# Fitting a minibinder to an anti-sigma factor

How can one small protein cover a surface that is both acidic and greasy? This site, on an anti-sigma factor from Actinomycetota, places carboxylates beside exposed hydrophobic side chains. Burying the hydrophobic groups is favorable, but stripping water from their charged neighbors is costly.

The target sequence, possibly one domain of the protein: MSEPVTLRFPAHASNVALARTTAATLAARLDFTIDQVEDARLAIDEAVSHLITGGDELITCSFTLSDTELRMVVTSTAEHAALPDPEGFGWIVMRALVDDVRAEDIDGLVTLTLLMRGLEPAGA

The starting binder, a helical design of 87 residues: SKELRENQRELRGKVREYAKKIKKVFGSDDDESAEKLFELYLKNIPEAKEYGNEFIDLVKEYGKAEDDKEKIEIIEKILIALEKLLS

Here is the predicted structure of the unmutated complex.
């Protein structure tokens, strides 16, 4: 079990690249395929972008690596931000590209959790 | 089921391809979400508006589906809509 890698940055679009690069680097450390690394990049883009405000809010991304699993938790200090629209394109991208995605409103703060697993063994 | 899982994998690949294309065509120095870029695409390319609205409607239908067979049928339609948007 490893300690999470944590990023915290202002909720500005220019900072999405930092999260994207970190997700790709950590996915590569888990020996994810090239496609899975790209999926991680695209999924974190949508998650962070959902929480962009252009204001004073801070976004925190926490990346946890265990065995063959990458967990990405994204939250913001913004109060009363909307949960992702389950019929929206961003949500569909996240759902399609990762193995599990959860959006929660905890005390008025939105948290998005994305889970990616490495390739399953044959016959799993 | 096996069939649903295979269809979901194909959807994943097509969504990846589409998201990359949209970001490449309409991306700027700022990293806009695929959702926002999709909206800009539909606004600026009138020919795509009908196919884009169809895609959005199919996504809504998919979100309401309750069983694997229904989901598979909708995924097949979504894949067709995405191919039209990609061309």
């Amino acid at each position: 079990m490893s300690e999470p890698v944590t990023l915290r940055f202002p909720a500005h679009a220019s900072n999405v690249a930092l999260a994207r690069t970190t997700a790709a680097t950590l996915a590569a450390r888990l020996d994810f395929t090239i496609d899975q690394v790209e999926d991680a990049r695209l999924a974190i883009d949508e998650a962070v972008s959902h929480l962009i405000t252009g204001g004073d809010e801070l976004i925190t991304c926490s990346f946890t690596l265990s065995d063959t699993e990458l967990r990405m938790v994204v939250t913001s200090t913004a109060e009363h931000a909307a949960l992702p629209d389950p019929e929206g394109f961003g949500w569909i991208v996240m759902r399609a590209l990762v193995d599990d995605v959860r959006a929660e409103d905890i005390d008025g703060l939105v948290t998005l959790t994305l889970l990616m697993r490495g390739l399953e063994p044959a016959g799993a | 089921s096996k069939e649903l899982r295979e269809n979901q994998r194909e959807l994943r690949g097509k969504v990846r391809e589409y998201a990359k294309k949209i970001k490449k065509v309409f991306g700027s120095d700022d990293d806009e979400s695929a959702e926002k870029l999709f909206e800009l695409y539909l606004k600026n390319i009138p020919e795509a508006k009908e196919y884009g609205n169809e895609f959005i409607d199919l996504v809504k239908e998919y979100g309401k589906a309750e069983d694997d067979k229904e989901k598979i049928e909708i995924i097949e339609k979504i894949l067709i809509a995405l191919e039209k948007l990609l061309s």

Every structure and outcome here is a computed prediction, untested by experiment. All mutations are in the binder, and each mutant is compared with the parent sequence, meaning the best design up to that point.

## Side chains across the binder's helices

Problem: p.Lys60Ile replaces a charge on helix 3 with a branched hydrocarbon. The starting design has no reliable docked model, so Lys60's partners are unknown. Is the mutant better, worse or tied?

Solution: Worse, by prediction. It also lacks a dependable pose, so contacts cannot explain the result.

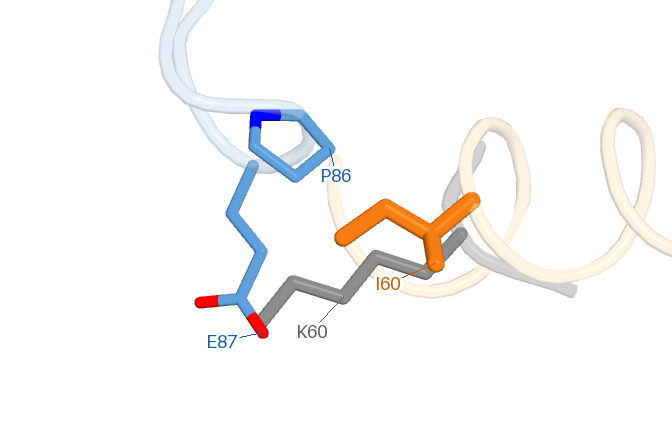
p.Lys60Ile near target Pro86 and Glu87, with the old binder overlaid on the new pose, the old side chain gray, the new one orange and target residues blue. Each close-up shows one of several predicted models, with close polar atoms joined by dashes; the discussion ignores those that don't recur across predictions.

Problem: p.Arg12Met keeps a long side chain on helix 1 but removes its charge. Arg12's contacts are likewise unknown. Should this mutation be avoided?

Solution: Yes, predicted binding drops. The docking remains uncertain, though losing a positive charge could plausibly hurt against an acidic site.

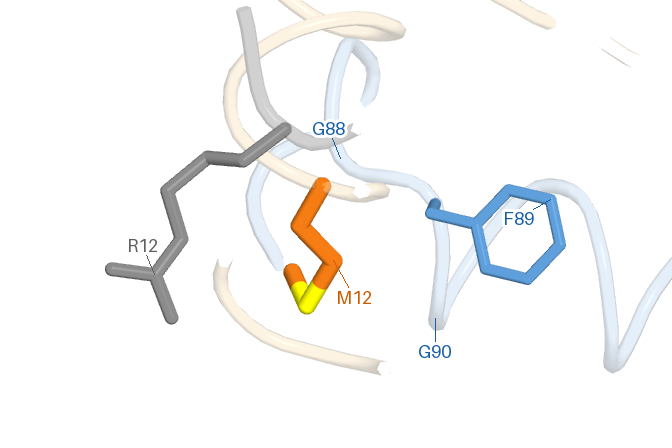
p.Arg12Met with target Gly88, Phe89 and Gly90, the old binder overlaid on the new pose.

Problem: p.Tyr18Phe/p.Ala34Ser removes a hydroxyl from helix 1 and adds one to helix 2. Neither old residue has assignable contacts. Which way does affinity shift?

Solution: Sharply upward in the prediction, and this becomes the parent sequence. A credible pose appears: Phe18 and Ser34 both lie against target Phe89, and Ser34 hydrogen-bonds to target Glu46 through backbone and side chain. This mutant alone cannot divide the credit.

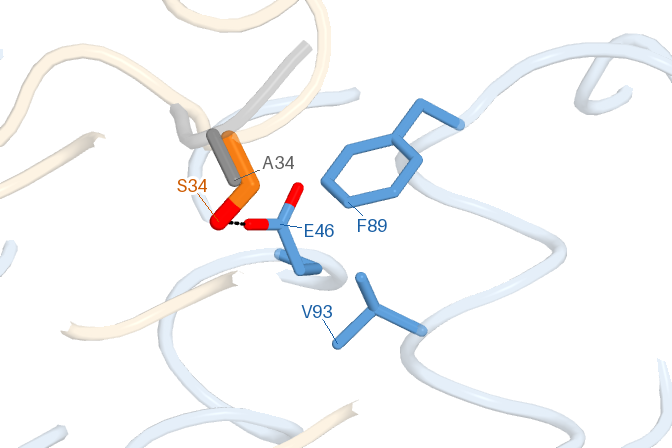
p.Ala34Ser beside target Glu46, Phe89 and Val93.

## The acidic patch and its hydrophobic neighbors

Problem: Consider p.Arg16Lys/p.Phe38Arg. Arg16, on helix 1, lies along target Asp35, Glu38 and Asp39, forming salt bridges with both aspartates. Phe38, on helix 2, meets target Phe89. Better, worse or tie?

Solution: Far worse, as modelled, with no trustworthy pose left. Either mutation could be responsible.

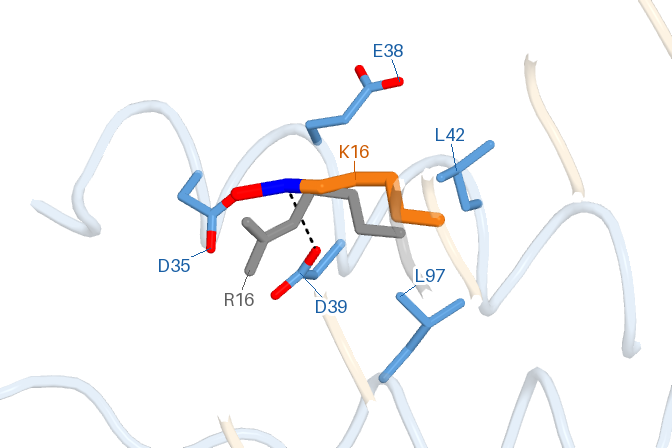
p.Arg16Lys facing target Asp35, Glu38 and Asp39.

Problem: p.Phe38Arg alone replaces the ring that touches target Phe89 with a charged group. Should it be avoided?

Solution: Yes, predicted binding falls steeply and the docking becomes uncertain, even with Arg16 intact. The position probably needs a nonpolar ring against the target's phenylalanine.

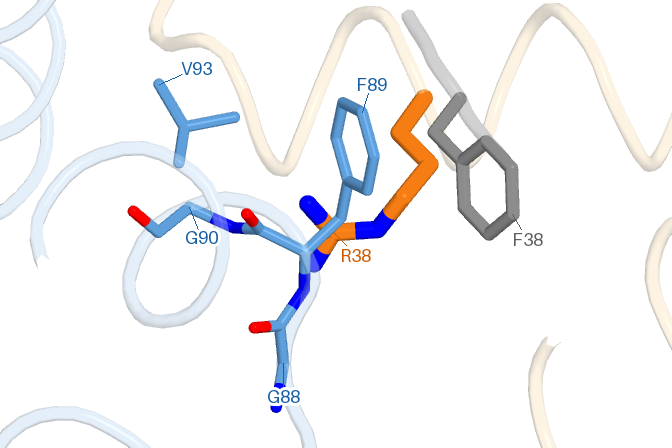
p.Phe38Arg overlaid on the parent's pose, near target Phe89, Gly90 and Val93.

Problem: p.Arg16His puts an imidazole where arginine pairs with target Asp35 and Asp39. Predict the direction of the affinity change.

Solution: Downward; computed affinity drops greatly, and no reliable pose remains. Histidine is shorter and mostly neutral, so it probably cannot maintain those salt bridges.

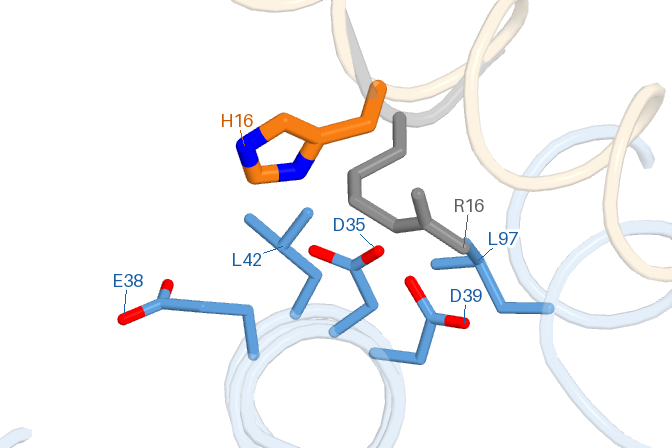
p.Arg16His facing target Asp35, Glu38 and Asp39.

Problem: p.Val15Leu enlarges a helix 1 residue nestled against target Val93, Ala96 and Leu97. Tag it better, worse or tie.

Solution: Much worse in the model, which no longer settles on a pose. Both residues are hydrophobic, so the likely trouble is fit: this patch may leave little room beyond valine.

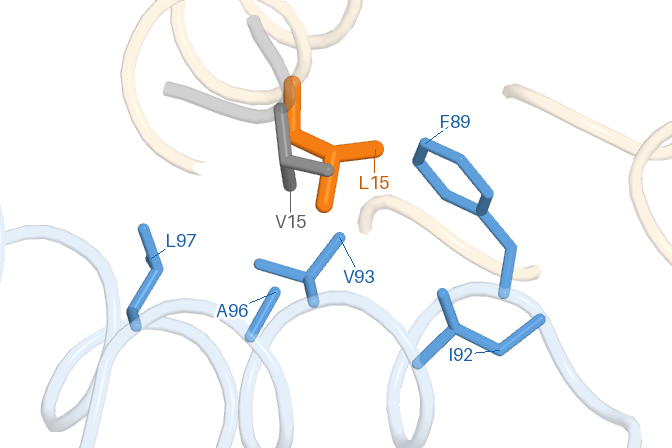
p.Val15Leu beside target Val93, Ala96 and Leu97.

## Around target Glu46 and Phe89

Problem: p.Ser34Ala restores the original alanine. Ser34 touches target Phe89 and bonds to target Glu46 through both hydroxyl and backbone. Should the reversal be avoided?

Solution: No, it boosts predicted binding and is carried forward. Ala34 keeps the backbone bond and the packing. Binder Glu35 gains contact with target Gly90 and its own backbone bond to Glu46, despite bringing like charges together. The hydroxyl may have competed with that backbone bond. The new parent sequence differs from the start only by p.Tyr18Phe, which therefore earns credit for the earlier gain, perhaps by avoiding burial of tyrosine's hydroxyl.

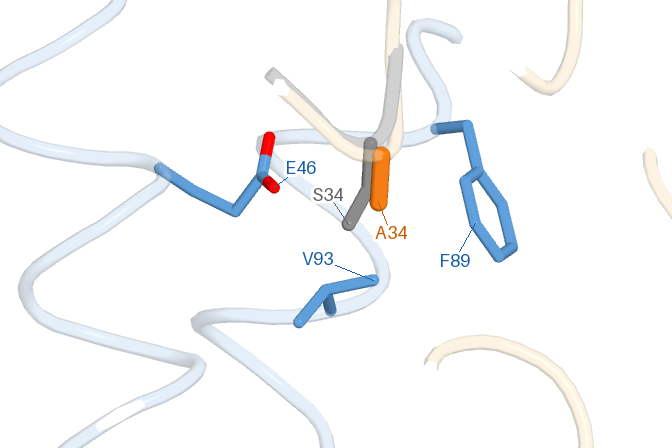
p.Ser34Ala beside target Glu46, Phe89 and Val93.

Problem: p.Ala19Val enlarges a helix 1 residue that only grazes target Val93. Which way does affinity move?

Solution: Upward; affinity is expected to rise, and Val19 joins the parent sequence. It reaches target Leu42, Phe89 and Val93, probably filling a hydrophobic gap. Binder Arg12 also gains packing and a hydrogen bond to the backbone at target Val98, while binder Ala34 settles against target Glu46.

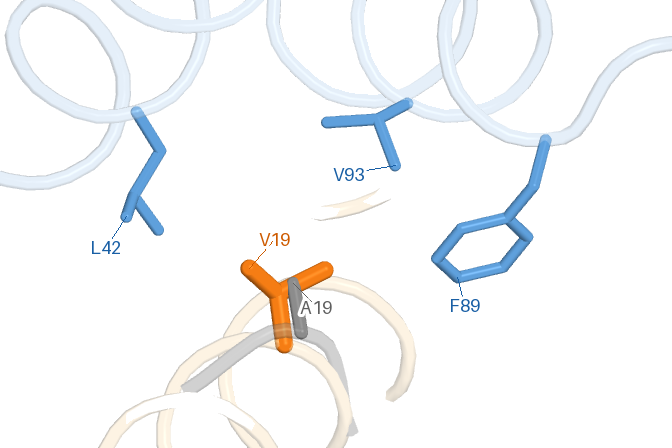
p.Ala19Val among target Leu42, Phe89 and Val93.

Problem: p.Phe38Ile exchanges the ring resting on target Phe89 for a branched aliphatic group. Better, worse or tie?

Solution: Far worse, by prediction. Ile38 still touches Phe89, and binder Glu35, Glu39 and Leu42 now do too. However, binder Phe18 and Val19 lose that ring, and Val15 loses target Leu97. Phe38's shape seems to organize the cluster in a way that hydrophobicity alone cannot.

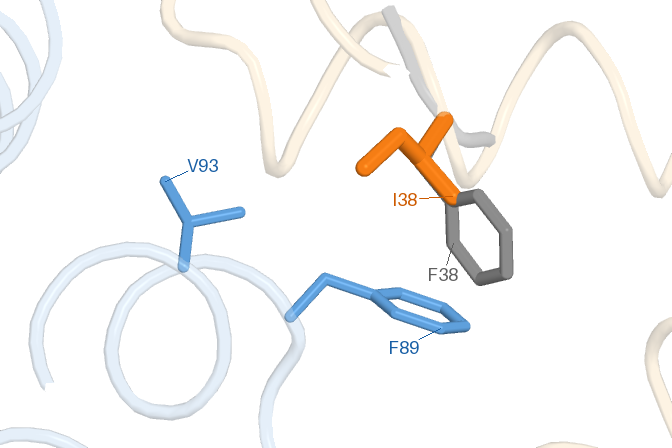
p.Phe38Ile beside target Phe89 and Val93.

## The interface rim and the binder's surface

Problem: p.Asn7Lys adds a positive charge early in helix 1, where asparagine has no lasting target contact. Should it be avoided?

Solution: Not necessarily; it is predicted to be roughly neutral, and the parent sequence stays. Lys7 finds no steady partner either, which probably explains the indifference.

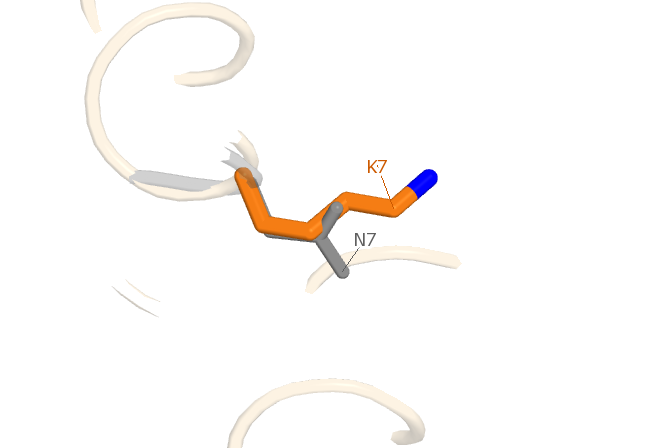
p.Asn7Lys, with no target residue near enough to draw.

Problem: p.Arg12Tyr replaces an arginine that now rests on target Asp39, Leu97 and Val98. It also hydrogen-bonds to the target backbone at Ala96 and Val98 and forms a salt bridge with Asp99. Predict the shift in affinity.

Solution: Steeply downward, as computed. Tyr12 lies against target Arg95 and Ala96, and the binder shifts. Its Lys20 gains a salt bridge to target Asp39, but Arg16 loses target Asp35, and Val15 trades target Leu97 for Ile92. A bulky, neutral ring appears to unsettle helix 1.

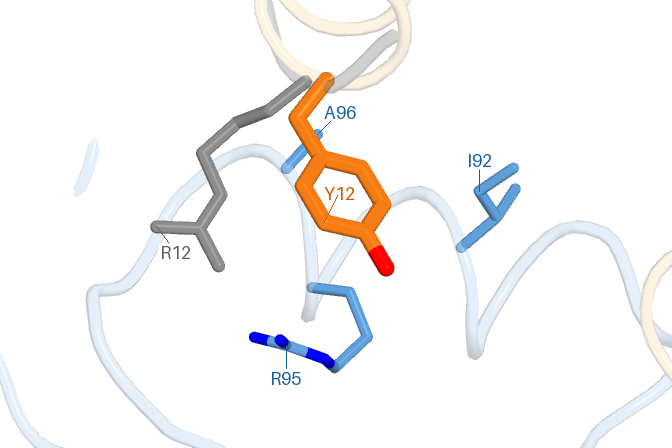
p.Arg12Tyr near target Ile92, Arg95 and Ala96, the old binder overlaid on the new pose.

Problem: p.Asp68Glu lengthens an acidic residue on helix 4 that makes no persistent contact with the target. Tag it better, worse or tie.

Solution: About a tie in the model, so Asp68 stays. Glu68 keeps the charge and also engages nothing on the target, presumably leaving the interface undisturbed.

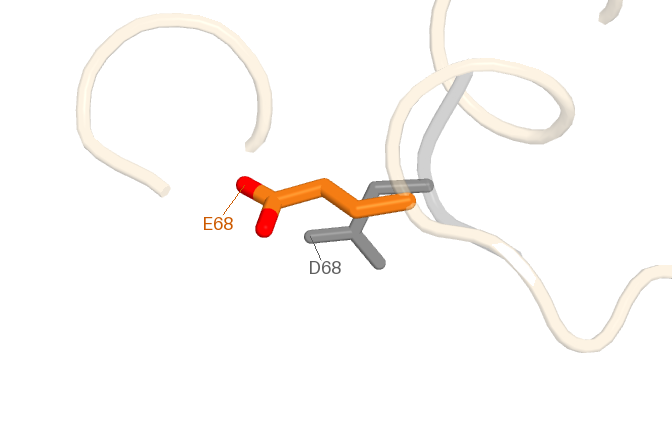
p.Asp68Glu, with no target residue within drawing range.

## The start of helix 2 and the adjoining core

Problem: p.Ala34Ile adds bulk where alanine touches target Glu46 and Phe89 and bonds to Glu46 through its backbone. Should it be avoided?

Solution: Yes, modelled binding drops heavily. Ile34 keeps those contacts and adds target Val93, but neighboring Glu35 loses its backbone bond to Glu46 and its contact with target Gly90, meeting Gly88 and the Phe89 backbone instead. The extra bulk probably displaces the start of helix 2.

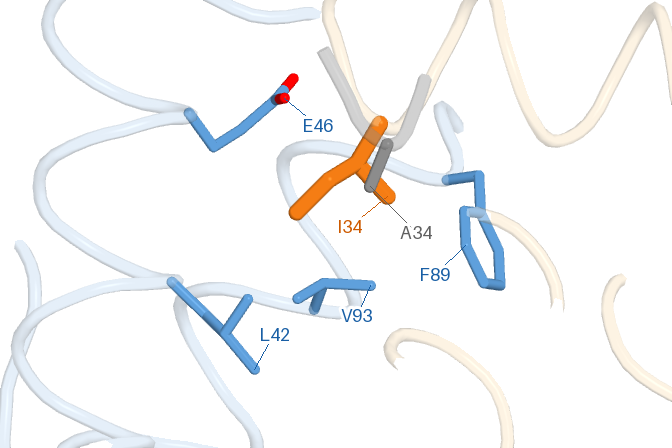
p.Ala34Ile among target Leu42, Glu46, Phe89 and Val93.

Problem: Take p.Val15Tyr/p.Glu35Ser. Val15 sits against target Val93, Ala96 and Leu97. Glu35 hydrogen-bonds to the backbone of target Gly90 and, through its own backbone, to the like-charged target Glu46. Which way does affinity go?

Solution: Downward by a large predicted margin. Ser35 bonds to Glu46 without the charge conflict, and Tyr15 touches target Leu42, Val93 and Leu97. Yet the pose moves, parting binder Phe18 and Val19 from target Phe89. Crowding at position 15 would fit the leucine result, but neither mutation is isolated.

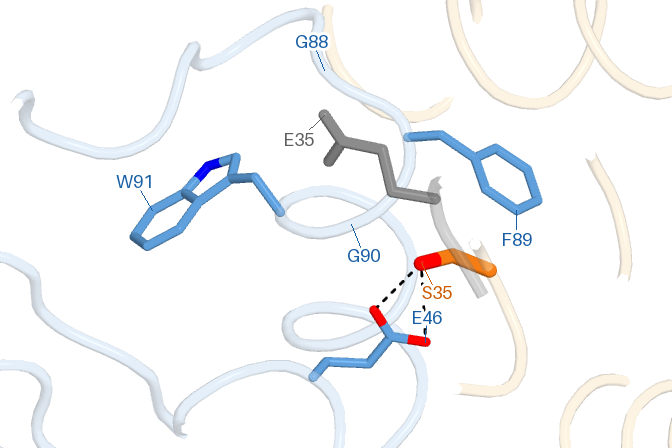
p.Glu35Ser near target Glu46, Phe89 and Gly90.

## The binder's basic side chains

Problem: p.Arg16Lys/p.Phe38Arg returns, now in a parent sequence carrying Val19 and Ala34. Arg16 still pairs with target Asp35 and Asp39, and Phe38 still meets target Phe89. Better, worse or tie?

Solution: Again far worse by prediction, without a dependable pose. p.Phe38Arg was damaging enough alone earlier, so the effect of Lys16 remains unknown.

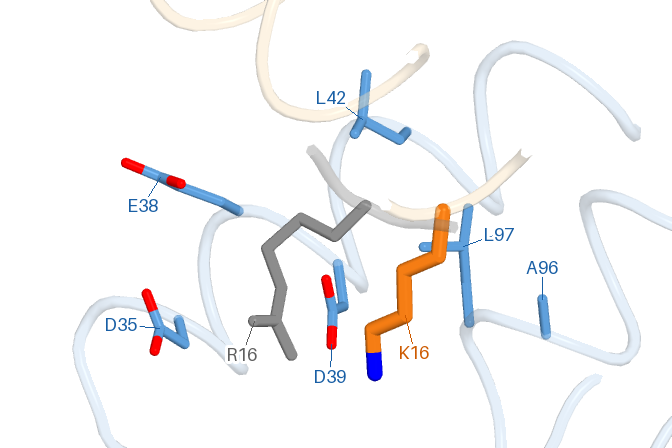
p.Arg16Lys with target Asp35, Glu38, Asp39 and Leu42.

Problem: p.Arg12Tyr/p.Lys60Asn changes two salt-bridging residues: Arg12 pairs with target Asp99, and Lys60 with target Glu87. Should the combination be avoided?

Solution: Yes, expected binding falls sharply. Tyr12 again meets target Arg95 and Ala96 in a shifted pose that separates binder Arg16 from target Asp35. Asn60 only brushes target Glu87 and Gly88. Tyrosine could account for the loss, leaving asparagine's share unclear.

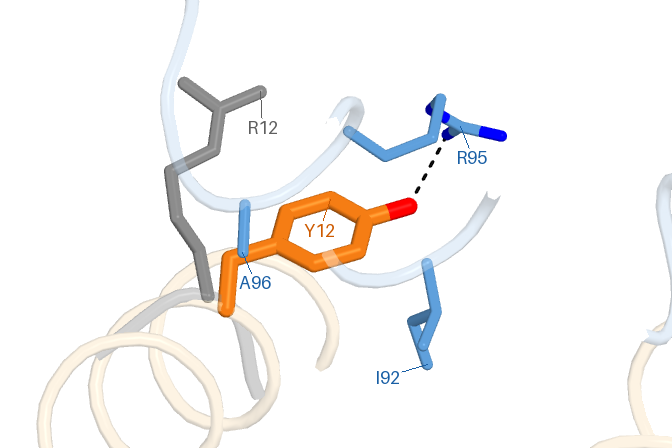
p.Arg12Tyr beside target Ile92, Arg95 and Ala96, the old binder superimposed on the new pose.

Problem: p.Arg12Lys substitutes an amine for the guanidinium of Arg12, the residue bonded to target Asp99 and the backbone of Ala96 and Val98. Predict the direction of the affinity change.

Solution: Neither direction; computed affinity is about the same, and Arg12 is retained. Lys12 touches only target Leu97, and binder Val15 loses target Val93, so the contacts do not explain the tie. Given the methionine and tyrosine results, a flexible positive side chain may matter more than any particular bond.

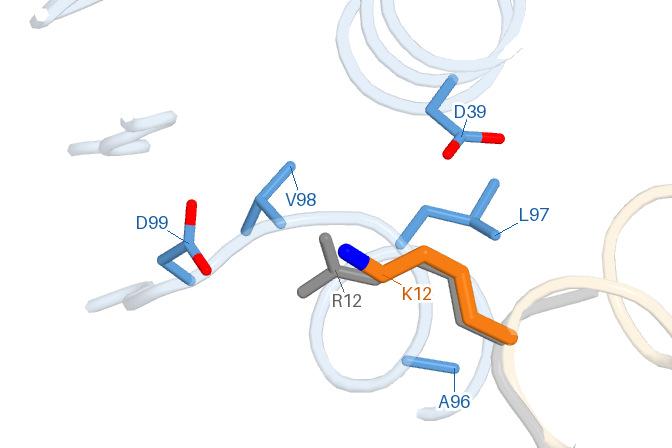
p.Arg12Lys near target Asp39, Leu97, Val98 and Asp99.

## The whole interface

The best design carries p.Tyr18Phe/p.Ala19Val. It is predicted to bind far better than the start, with a confidently modelled interface.

Its sequence: SKELRENQRELRGKVREFVKKIKKVFGSDDDESAEKLFELYLKNIPEAKEYGNEFIDLVKEYGKAEDDKEKIEIIEKILIALEKLLS

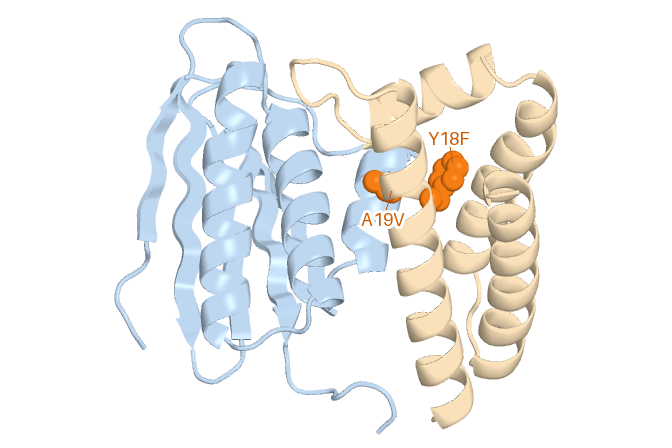
The final complex, with the target pale blue, the binder pale orange and side chains that differ from the start as orange spheres.

The predictions favor a closely fitted hydrophobic center around target Phe89 and Val93. The binder supplies phenylalanines at 18 and 38 and valines at 15 and 19, while its Phe55 and Val59, never varied, cover target Ile92. A small alanine at 34 suits the spot where the backbone of helix 2 bonds to target Glu46.

Around that center, the models favor positive side chains facing the target's acids: arginine at 16 for Asp35 and Asp39, arginine or lysine at 12, and probably lysine at 60 for Glu87. Binder Lys23 and Asp31 add salt bridges to target Asp45 and Arg20, respectively, though their value is unexplored. The substitutions at 7 and 68, which lack steady target contacts, matter little.

The predictions argue against extra bulk at 15 or 34, hydroxyls at 18 or 34, losing the ring at 38, and neutral residues at 12 or 16. They reward an added contact when it appears to fill a gap, and penalize it when the neighboring contacts have to give way.